Target, shikimate kinase from Planctomycetota: MSPQSIALIGYRGSGKTAVAQALAARLGWEWVDADVEVEERAGKSIAAIFADDGETSFRDLEAIVVDLLCLRKQTVVALGGGAILREVNRKAIRGCGAVVWLQASVETLEARITGDPATAARRPNLTAGGGRAEISRLLTERTPHYRACATLEVDTEDKSLADIADEIVAALGQA

Starting minibinder, 63 residues: MSNLSRRERRAILRRLQAMFEMFQGFESKNLAQIALKYLMRSSEYFDEDLQKRVDDFYDEVNR

This is the structural model for those sequences.
Amino acid sequence: MSPQSIALIGYRGSGKTAVAQALAARLGWEWVDADVEVEERAGKSIAAIFADDGETSFRDLEAIVVDLLCLRKQTVVALGGGAILREVNRKAIRGCGAVVWLQASVETLEARITGDPATAARRPNLTAGGGRAEISRLLTERTPHYRACATLEVDTEDKSLADIADEIVAALGQA
Amino acid sequence: MSNLSRRERRAILRRLQAMFEMFQGFESKNLAQIALKYLMRSSEYFDEDLQKRVDDFYDEVNR
Repeated sequence: MSPQSIALIGYRGSGKTAVAQALAARLGWEWVDADVEVEERAGKSIAAIFADDGETSFRDLEAIVVDLLCLRKQTVVALGGGAILREVNRKAIRGCGAVVWLQASVETLEARITGDPATAARRPNLTAGGGRAEISRLLTERTPHYRACATLEVDTEDKSLADIADEIVAALGQA
Repeated sequence: MSNLSRRERRAILRRLQAMFEMFQGFESKNLAQIALKYLMRSSEYFDEDLQKRVDDFYDEVNR
């Protein structure tokens, strides 16, 4: 059965936005990044939302944005790495069609995060505990939620963006 | 063109109702207004009850 929308989940640095763009191009669909949408609606960065309004307020706005994005048709939604932590978001994500969990090793995630200033800057307080150990801890905490939400698991390790996008399209039956 | 069934449209309405109820409880009135404006982009799925409740809340937060 061909989905009407695709949600991409996975930890920071798993390639969700790049994969969303590649999938949308192949399908003739739109793509959106949920964190960008939150920032656009709030008129300020996520860091500023945290500073001005607190984490609970960010999570509240995130939940509305995630639910509404997952209602859209012919859209690939790249979700923030922590979106799956709240049950309300998991329900919205599971209802939006296919849910693709993009996986990579802790080593690869660390390398991608430290090599991408935009990714690092969006969540600046994440680095307080130190790179790889913090990634491993958070990934361990989040993995049960990613697995429970996913309708498709894709290992991105040592694959090109094109290979990943081809694999997803083939698995969902939309060649 | 949308191919939504009546069941699918009712499910969307229930999600919109739940979202509306959630953000009415937001501590930040600014974020509640942002959420409301975002929800209103889905007004084609509102029933009469949700539309009235949304209108009343809009008037309240802009008073």

The site is a mostly helical surface of the kinase. Target Leu61, Ile64, Val65 and Leu68 form a hydrophobic strip, with Leu71 and Val88 nearby. Around it lie the target's acidic Glu37, Asp53, Asp60 and Asp67 and basic Arg41 and Lys44. All structures here are computed, and effects on binding are estimated from their modelled interfaces rather than measured.

Trial 1 makes Tyr38→Val in the binder's second helix. The starting design, our initial baseline, has no reliable docked position, so its contacts are unknown. The substitution is predicted to weaken binding. The variant cannot be placed reliably either, leaving the cost of exchanging a ring for a small branched side chain unexplained.

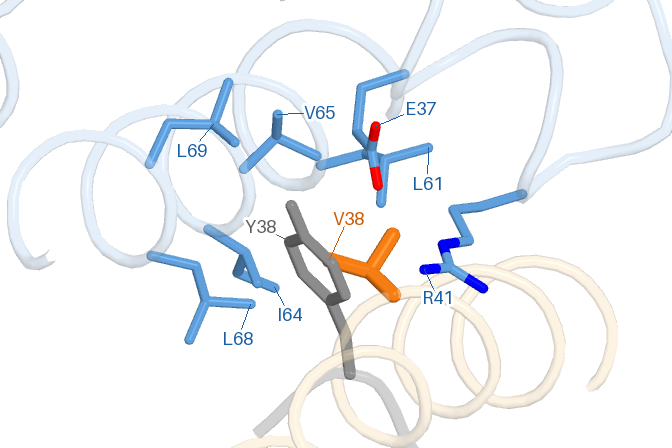
Binder Tyr38→Val, with the old side chain gray, the new one orange and target residues, including Glu37, Arg41 and Leu68, blue. Only one of the repeated predictions is pictured each time, with dashes for its possible hydrogen bonds; the discussion ignores those that don't recur across predictions.

Trial 2 replaces an arginine in each of the first two binder helices, Arg15→Ser + Arg41→Trp. The calculation disfavors the pair. Two positive charges are gone, but without a dependable pose neither loss can be tied to a contact.

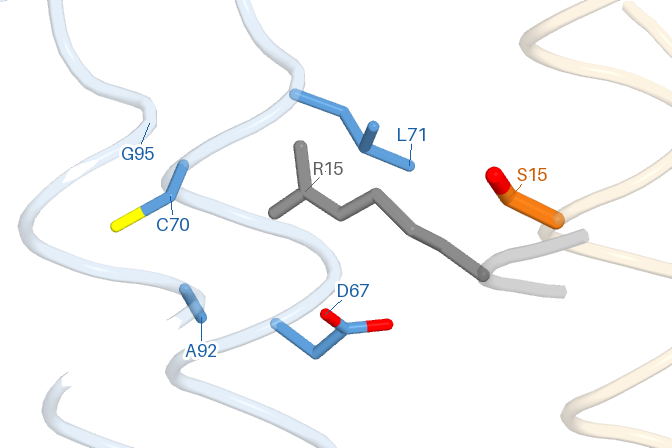
Binder Arg15→Ser beside target Asp67, Cys70 and Leu71.

Trial 3, Leu31→His + Ile34→Asp, makes two aliphatic positions in the second helix polar. It is predicted to be deleterious. Docking remains uncertain, so a loss of useful hydrophobic surface is only a guess.

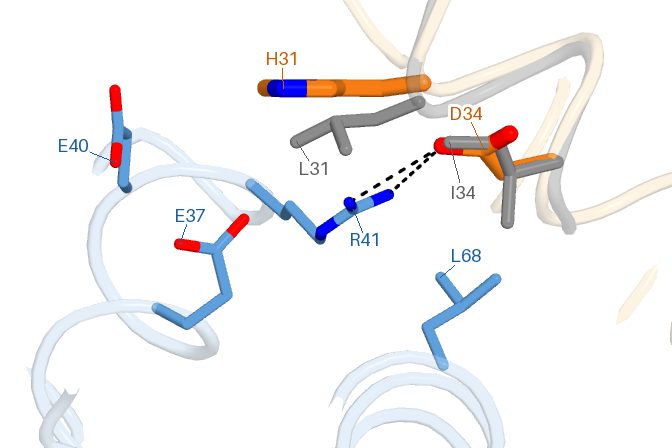
Binder Leu31→His + Ile34→Asp near target Glu37, Glu40, Arg41 and Leu68, with the old binder laid onto the new pose.

Trial 4 combines a loop change with a conservative one in the second helix, Phe26→Arg + Ile34→Leu. Predicted binding weakens. Replacing an aromatic ring with a charge is the more drastic change, but there are no trustworthy contacts to assign the blame.

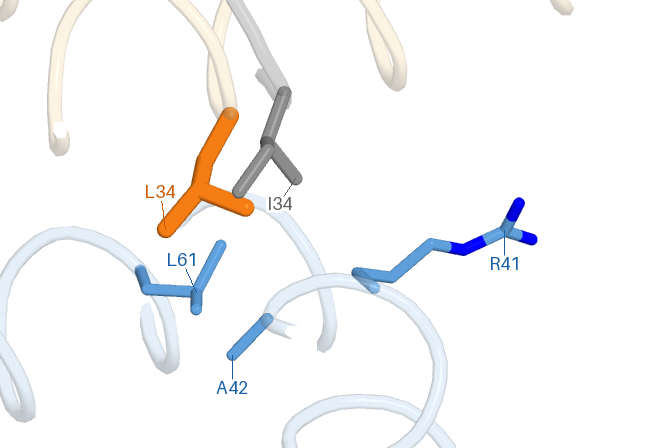
Binder Ile34→Leu with target Arg41, Ala42 and Leu61.

Trial 5 alters two loop residues, Leu4→Lys + Phe26→Trp. The pair is predicted to be roughly neutral, and the starting design remains the baseline. Tryptophan may preserve what phenylalanine offers, although the binder's placement is still unresolved.

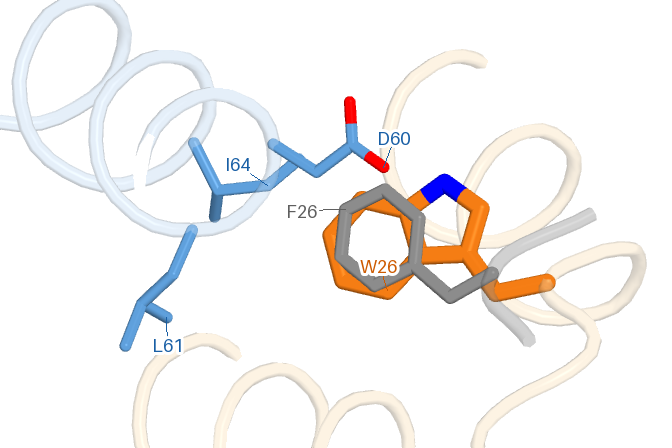
Binder Phe26→Trp with target Asp60, Leu61 and Ile64.

Trial 6 changes neighbors early in the second helix, Asn30→Arg + Leu31→Ile. This is predicted to strengthen binding and becomes the baseline. A credible complex now appears, in which binder Arg30 forms a salt bridge with target Asp53, despite the nearby positive charge of target Lys44, and binder Ile31 rests against target Leu61. The ion pair plausibly helps fix the helix in place, though this trial does not separate the two substitutions.

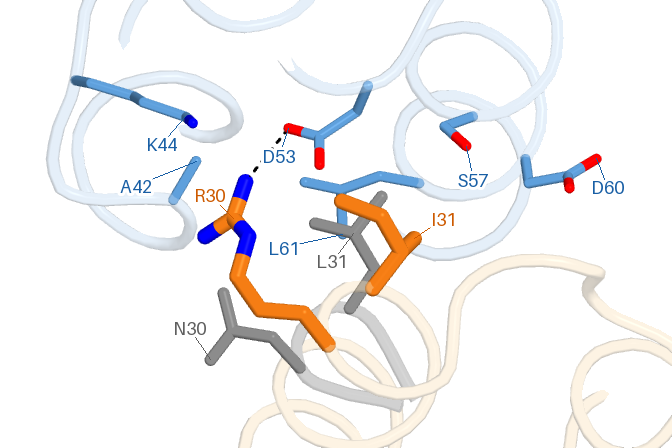
Binder Asn30→Arg + Leu31→Ile among target Lys44, Asp53, Ser57 and Leu61.

Trial 7 is Ser28→His + Leu39→Met. The loop serine grazes target Asp53 and Ser57, while the second-helix leucine lies against target Leu68. The pair is disfavored by the calculation. Histidine makes the same marginal contacts as serine, and methionine only brushes Leu68, so looser hydrophobic packing may be the cost.

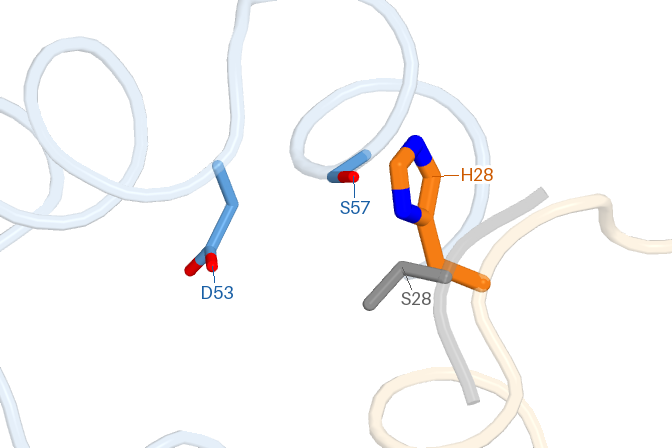
Binder Ser28→His beside target Asp53 and Ser57.

Trial 8 enlarges two small second-helix residues, Ala35→Phe + Ser42→Met. The alanine sits against target Ile64, and the serine just reaches target Leu68. Binding is predicted to weaken greatly, and the binder no longer docks convincingly. A phenyl ring probably cannot fit where a methyl group already meets the target, although the methionine may contribute.

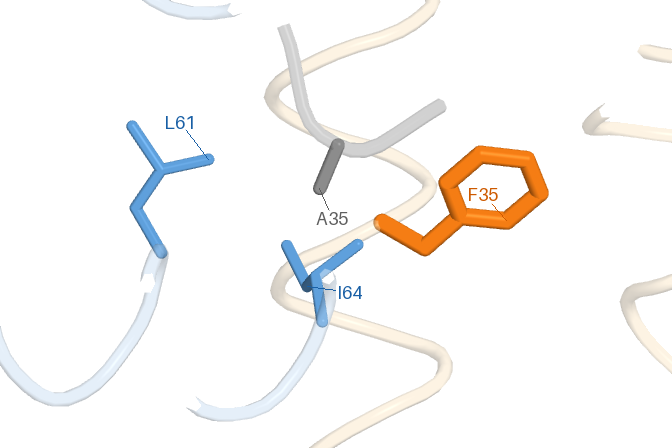
Binder Ala35→Phe with target Leu61 and Ile64.

Trial 9 makes Ile34→Arg + Tyr38→Phe. The isoleucine contacts target Arg41, Ala42 and Leu61; the tyrosine lies across target Glu37, Arg41, Val65 and Leu68 and hydrogen-bonds to Glu37. The calculation strongly disfavors the variant, which has no reliable pose. An arginine here would likely be repelled by target Arg41, and phenylalanine lacks the hydrogen-bonding hydroxyl, so either could matter.

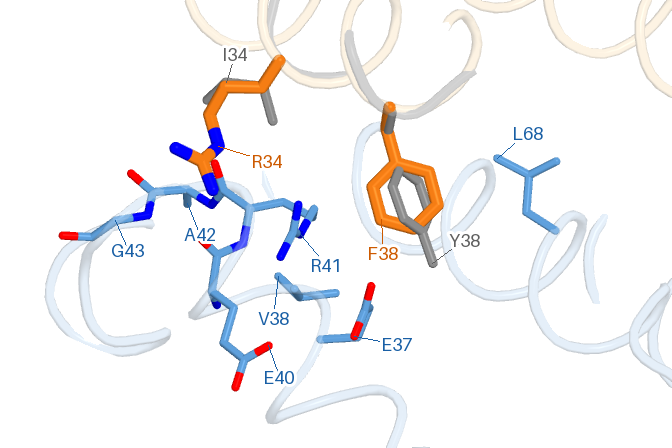
Binder Ile34→Arg + Tyr38→Phe, laid onto the earlier design's pose, near target Glu37, Arg41, Ala42 and Leu68.

Trial 10, Phe26→His + Ile31→Ser, replaces a loop residue touching target Asp60 and Ile64 and a helix residue touching target Leu61. It is predicted to be highly deleterious. The docking becomes uncertain, perhaps because two polar side chains make poor cover for this end of the hydrophobic strip.

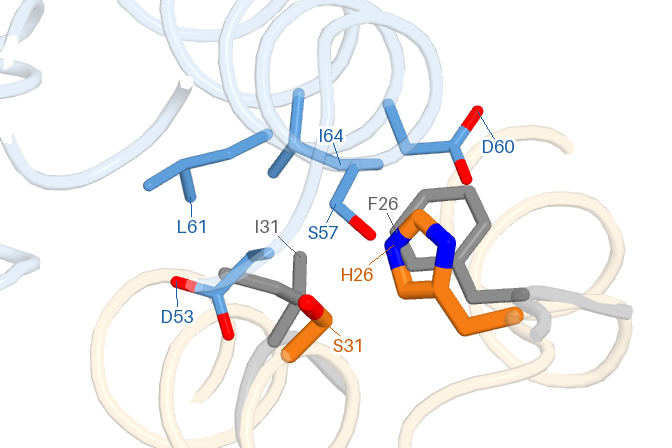
Binder Phe26→His + Ile31→Ser, laid onto the earlier design's pose, near target Ser57, Asp60, Leu61 and Ile64.

Trial 11 is Ile31→Leu + Tyr38→Leu. The isoleucine meets target Leu61, and the tyrosine spans target Glu37, Arg41, Val65 and Leu68. The calculation favors the pair, and both are carried forward. Binder Leu31 now leans on target Asp53 and Ser57, while binder Leu38 keeps only the contact with target Arg41 and cannot hydrogen-bond to Glu37. These contacts do not readily explain the gain, though leucine's good helix propensity may help.

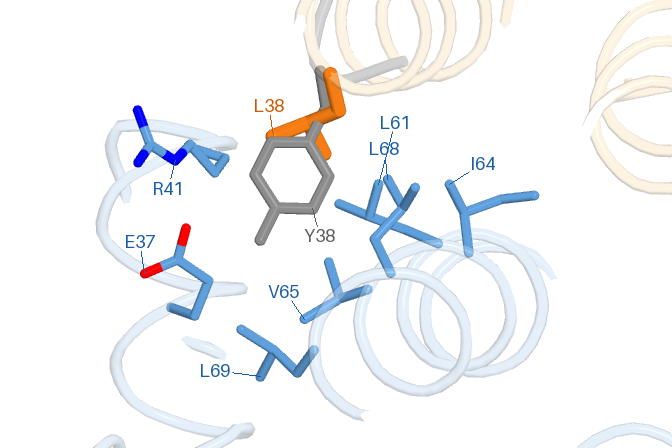
Binder Tyr38→Leu with target Glu37, Arg41, Val65 and Leu68.

Trial 12 makes Leu38→Tyr + Arg41→Glu in the second helix. Both old residues face the target's own Arg41, the leucine touching it and the binder arginine bringing a like charge close. The combination is predicted to be beneficial and becomes the baseline. Binder Glu41 forms a salt bridge with target Arg41, and the tyrosine regains its broad packing and its hydrogen bond to target Glu37. Turning repulsion into attraction is a likely reason, although the restored ring may share the credit.

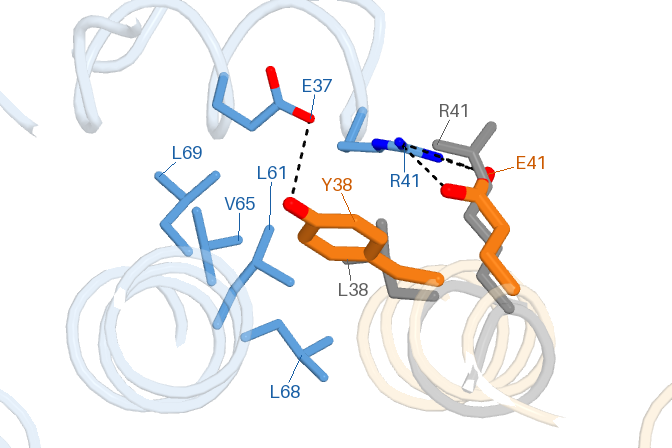
Binder Leu38→Tyr + Arg41→Glu facing target Glu37, Arg41, Val65 and Leu68.

Trial 13 is a single substitution in the first helix, Phe23→Ile, where the ring contacts target Ile64. It is predicted to strengthen binding greatly and is kept in the baseline. Isoleucine touches the same residue, and the new contacts arise elsewhere: binder Met22 reaches target Val88, and binder Ser28 hydrogen-bonds to target Asp53. The smaller side chain probably lets the helix and adjoining loop settle more snugly.

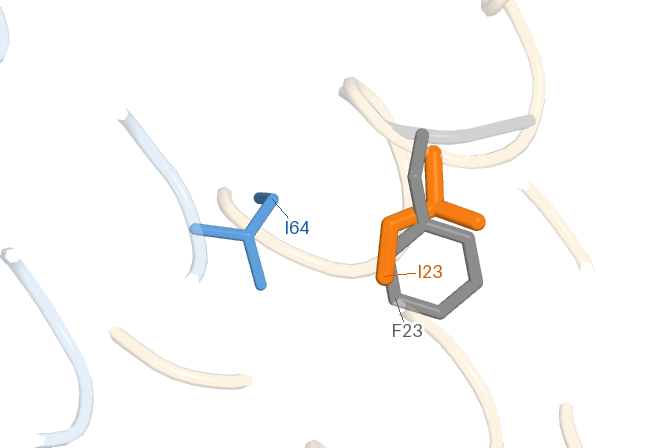
Binder Phe23→Ile beside target Ile64.

Trial 14, Leu31→Tyr, changes a side chain that now contacts target Asp53, Ser57 and Leu61. Predicted binding is essentially unchanged, so leucine stays. Tyrosine keeps those contacts, reaches target Ile49 and hydrogen-bonds to Asp53. However, binder Ser28 loses its own bond to Asp53, and binder Phe26 and Ile34 part from target Leu61 and Ala42, respectively. The local gains seem to be cancelled by the losses around them.

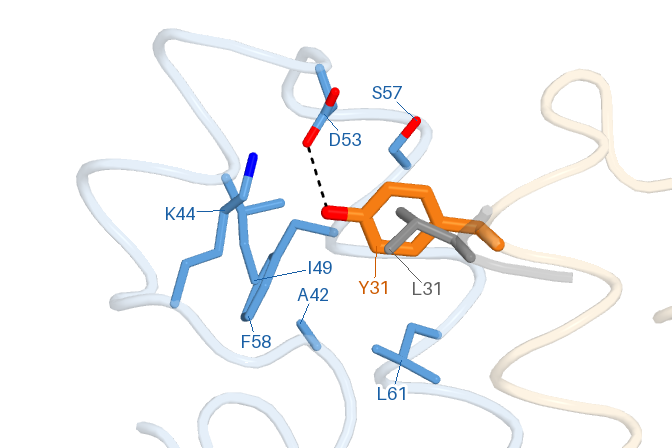
Binder Leu31→Tyr among target Ile49, Asp53, Ser57 and Leu61.

Trial 15 is Met22→Ile + Ser28→Leu. The first-helix methionine bridges target Ile64 and Val88, and the serine hydrogen-bonds to target Asp53. Together they are predicted to weaken binding. Isoleucine touches only Ile64, and leucine meets Asp53 without a hydrogen bond. Binder Leu31 also loses target Asp53 and Leu61, and binder Ile34 loses target Ala42. Shorter reach at one position and a missing hydroxyl at the other may loosen the wider fit.

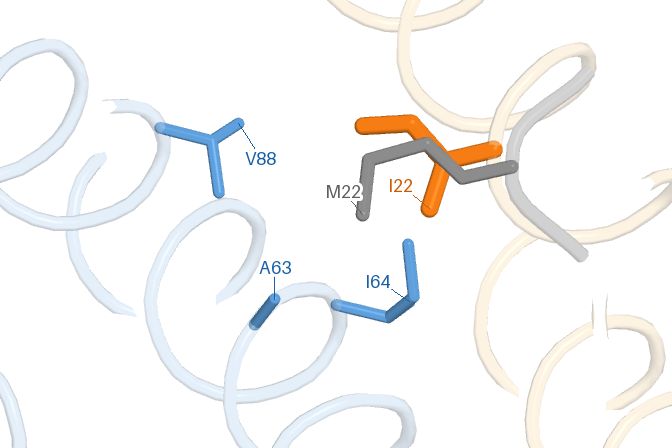
Binder Met22→Ile with target Ala63, Ile64 and Val88.

Trial 16 makes Leu31→Ile + Tyr38→Ala. The leucine lies against target Asp53, Ser57 and Leu61, the tyrosine against target Glu37, Arg41, Val65 and Leu68. The pair is predicted to be about neutral and is not adopted. Isoleucine retains Ser57 and Leu61, and alanine only Arg41. Binder Phe26, Ser28 and Ile34 lose the same contacts as in trial 14. The contacts do not explain this tolerance, which suggests that the tyrosine matters less here than its footprint implies.

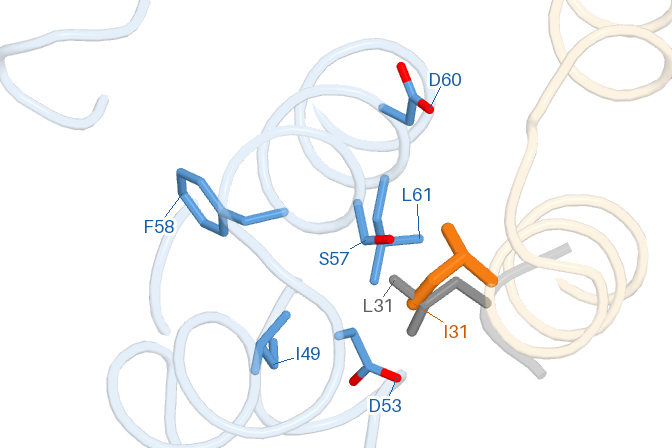
Binder Leu31→Ile near target Asp53, Ser57 and Leu61.

Trial 17 is Phe26→Gly + Ile34→Ala. The phenylalanine covers target Asp60, Leu61 and Ile64, and the isoleucine contacts target Arg41 and Ala42. This variant is heavily disfavored by the calculation. Glycine makes no persistent contact, and alanine scarcely reaches its partners. Binder Met22 and Ser28 gain packing against target Ala63 and Asp53, respectively, but binder Arg30 loses its salt bridge and binder Leu31 leaves target Leu61. Removing both hydrophobic supports probably lets the interface shift.

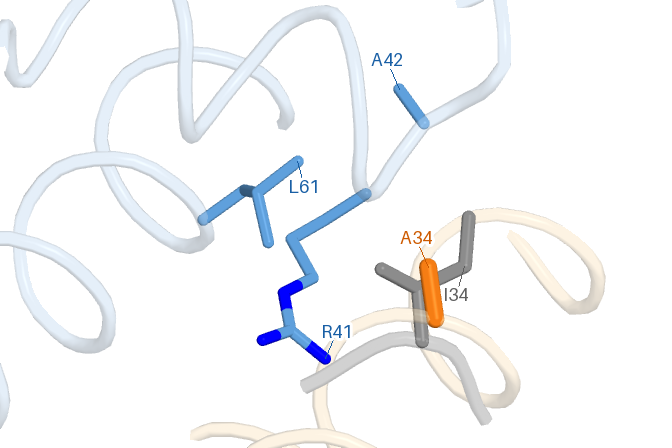
Binder Ile34→Ala with target Arg41, Ala42 and Leu61.

The best design overall is that of trial 13, which differs from the start by Phe23→Ile + Asn30→Arg + Arg41→Glu. Its interface is modelled with confidence, and its predicted binding is far stronger than the start's.

Final sequence: MSNLSRRERRAILRRLQAMFEMIQGFESKRLAQIALKYLMESSEYFDEDLQKRVDDFYDEVNR

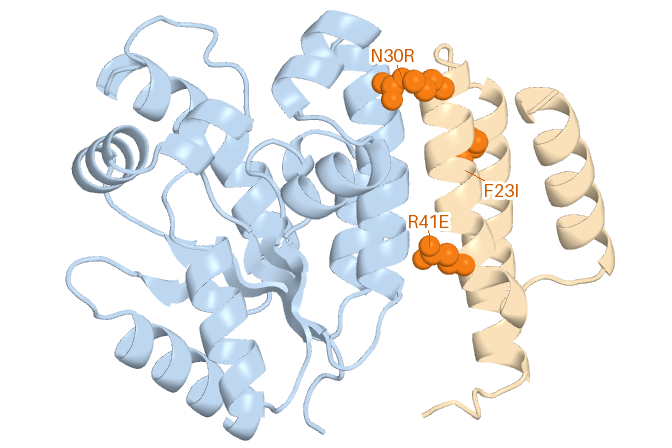
The final complex, with the target pale blue, the binder pale orange and the side chains that differ from the start as orange spheres.

The predictions favor a binder that covers the target's hydrophobic strip with closely fitted nonpolar side chains. Binder Met19, Met22, Ile23, Phe26 and Ala35 gather around target Ile64, with binder Leu31 and Ile34 extending the cover. Size matters: isoleucine is much preferred to phenylalanine at binder position 23, and the paired substitutions suggest keeping 22 long, 26 aromatic, 34 hydrophobic and 35 small. Position 31 accepts leucine, isoleucine or tyrosine, while the value of tyrosine at 38 depends on its background.

At the rim, the favored design matches charges, with binder Arg15 against target Asp67, binder Arg30 against target Asp53 and binder Glu41 against target Arg41, while binder Ser28 adds a hydrogen bond to Asp53. With the caution that these changes came in pairs, the calculations argue against bulk at binder positions 28 and 35, a charge at 34, and stripping the hydrophobic side chains from 26, 31 and 34.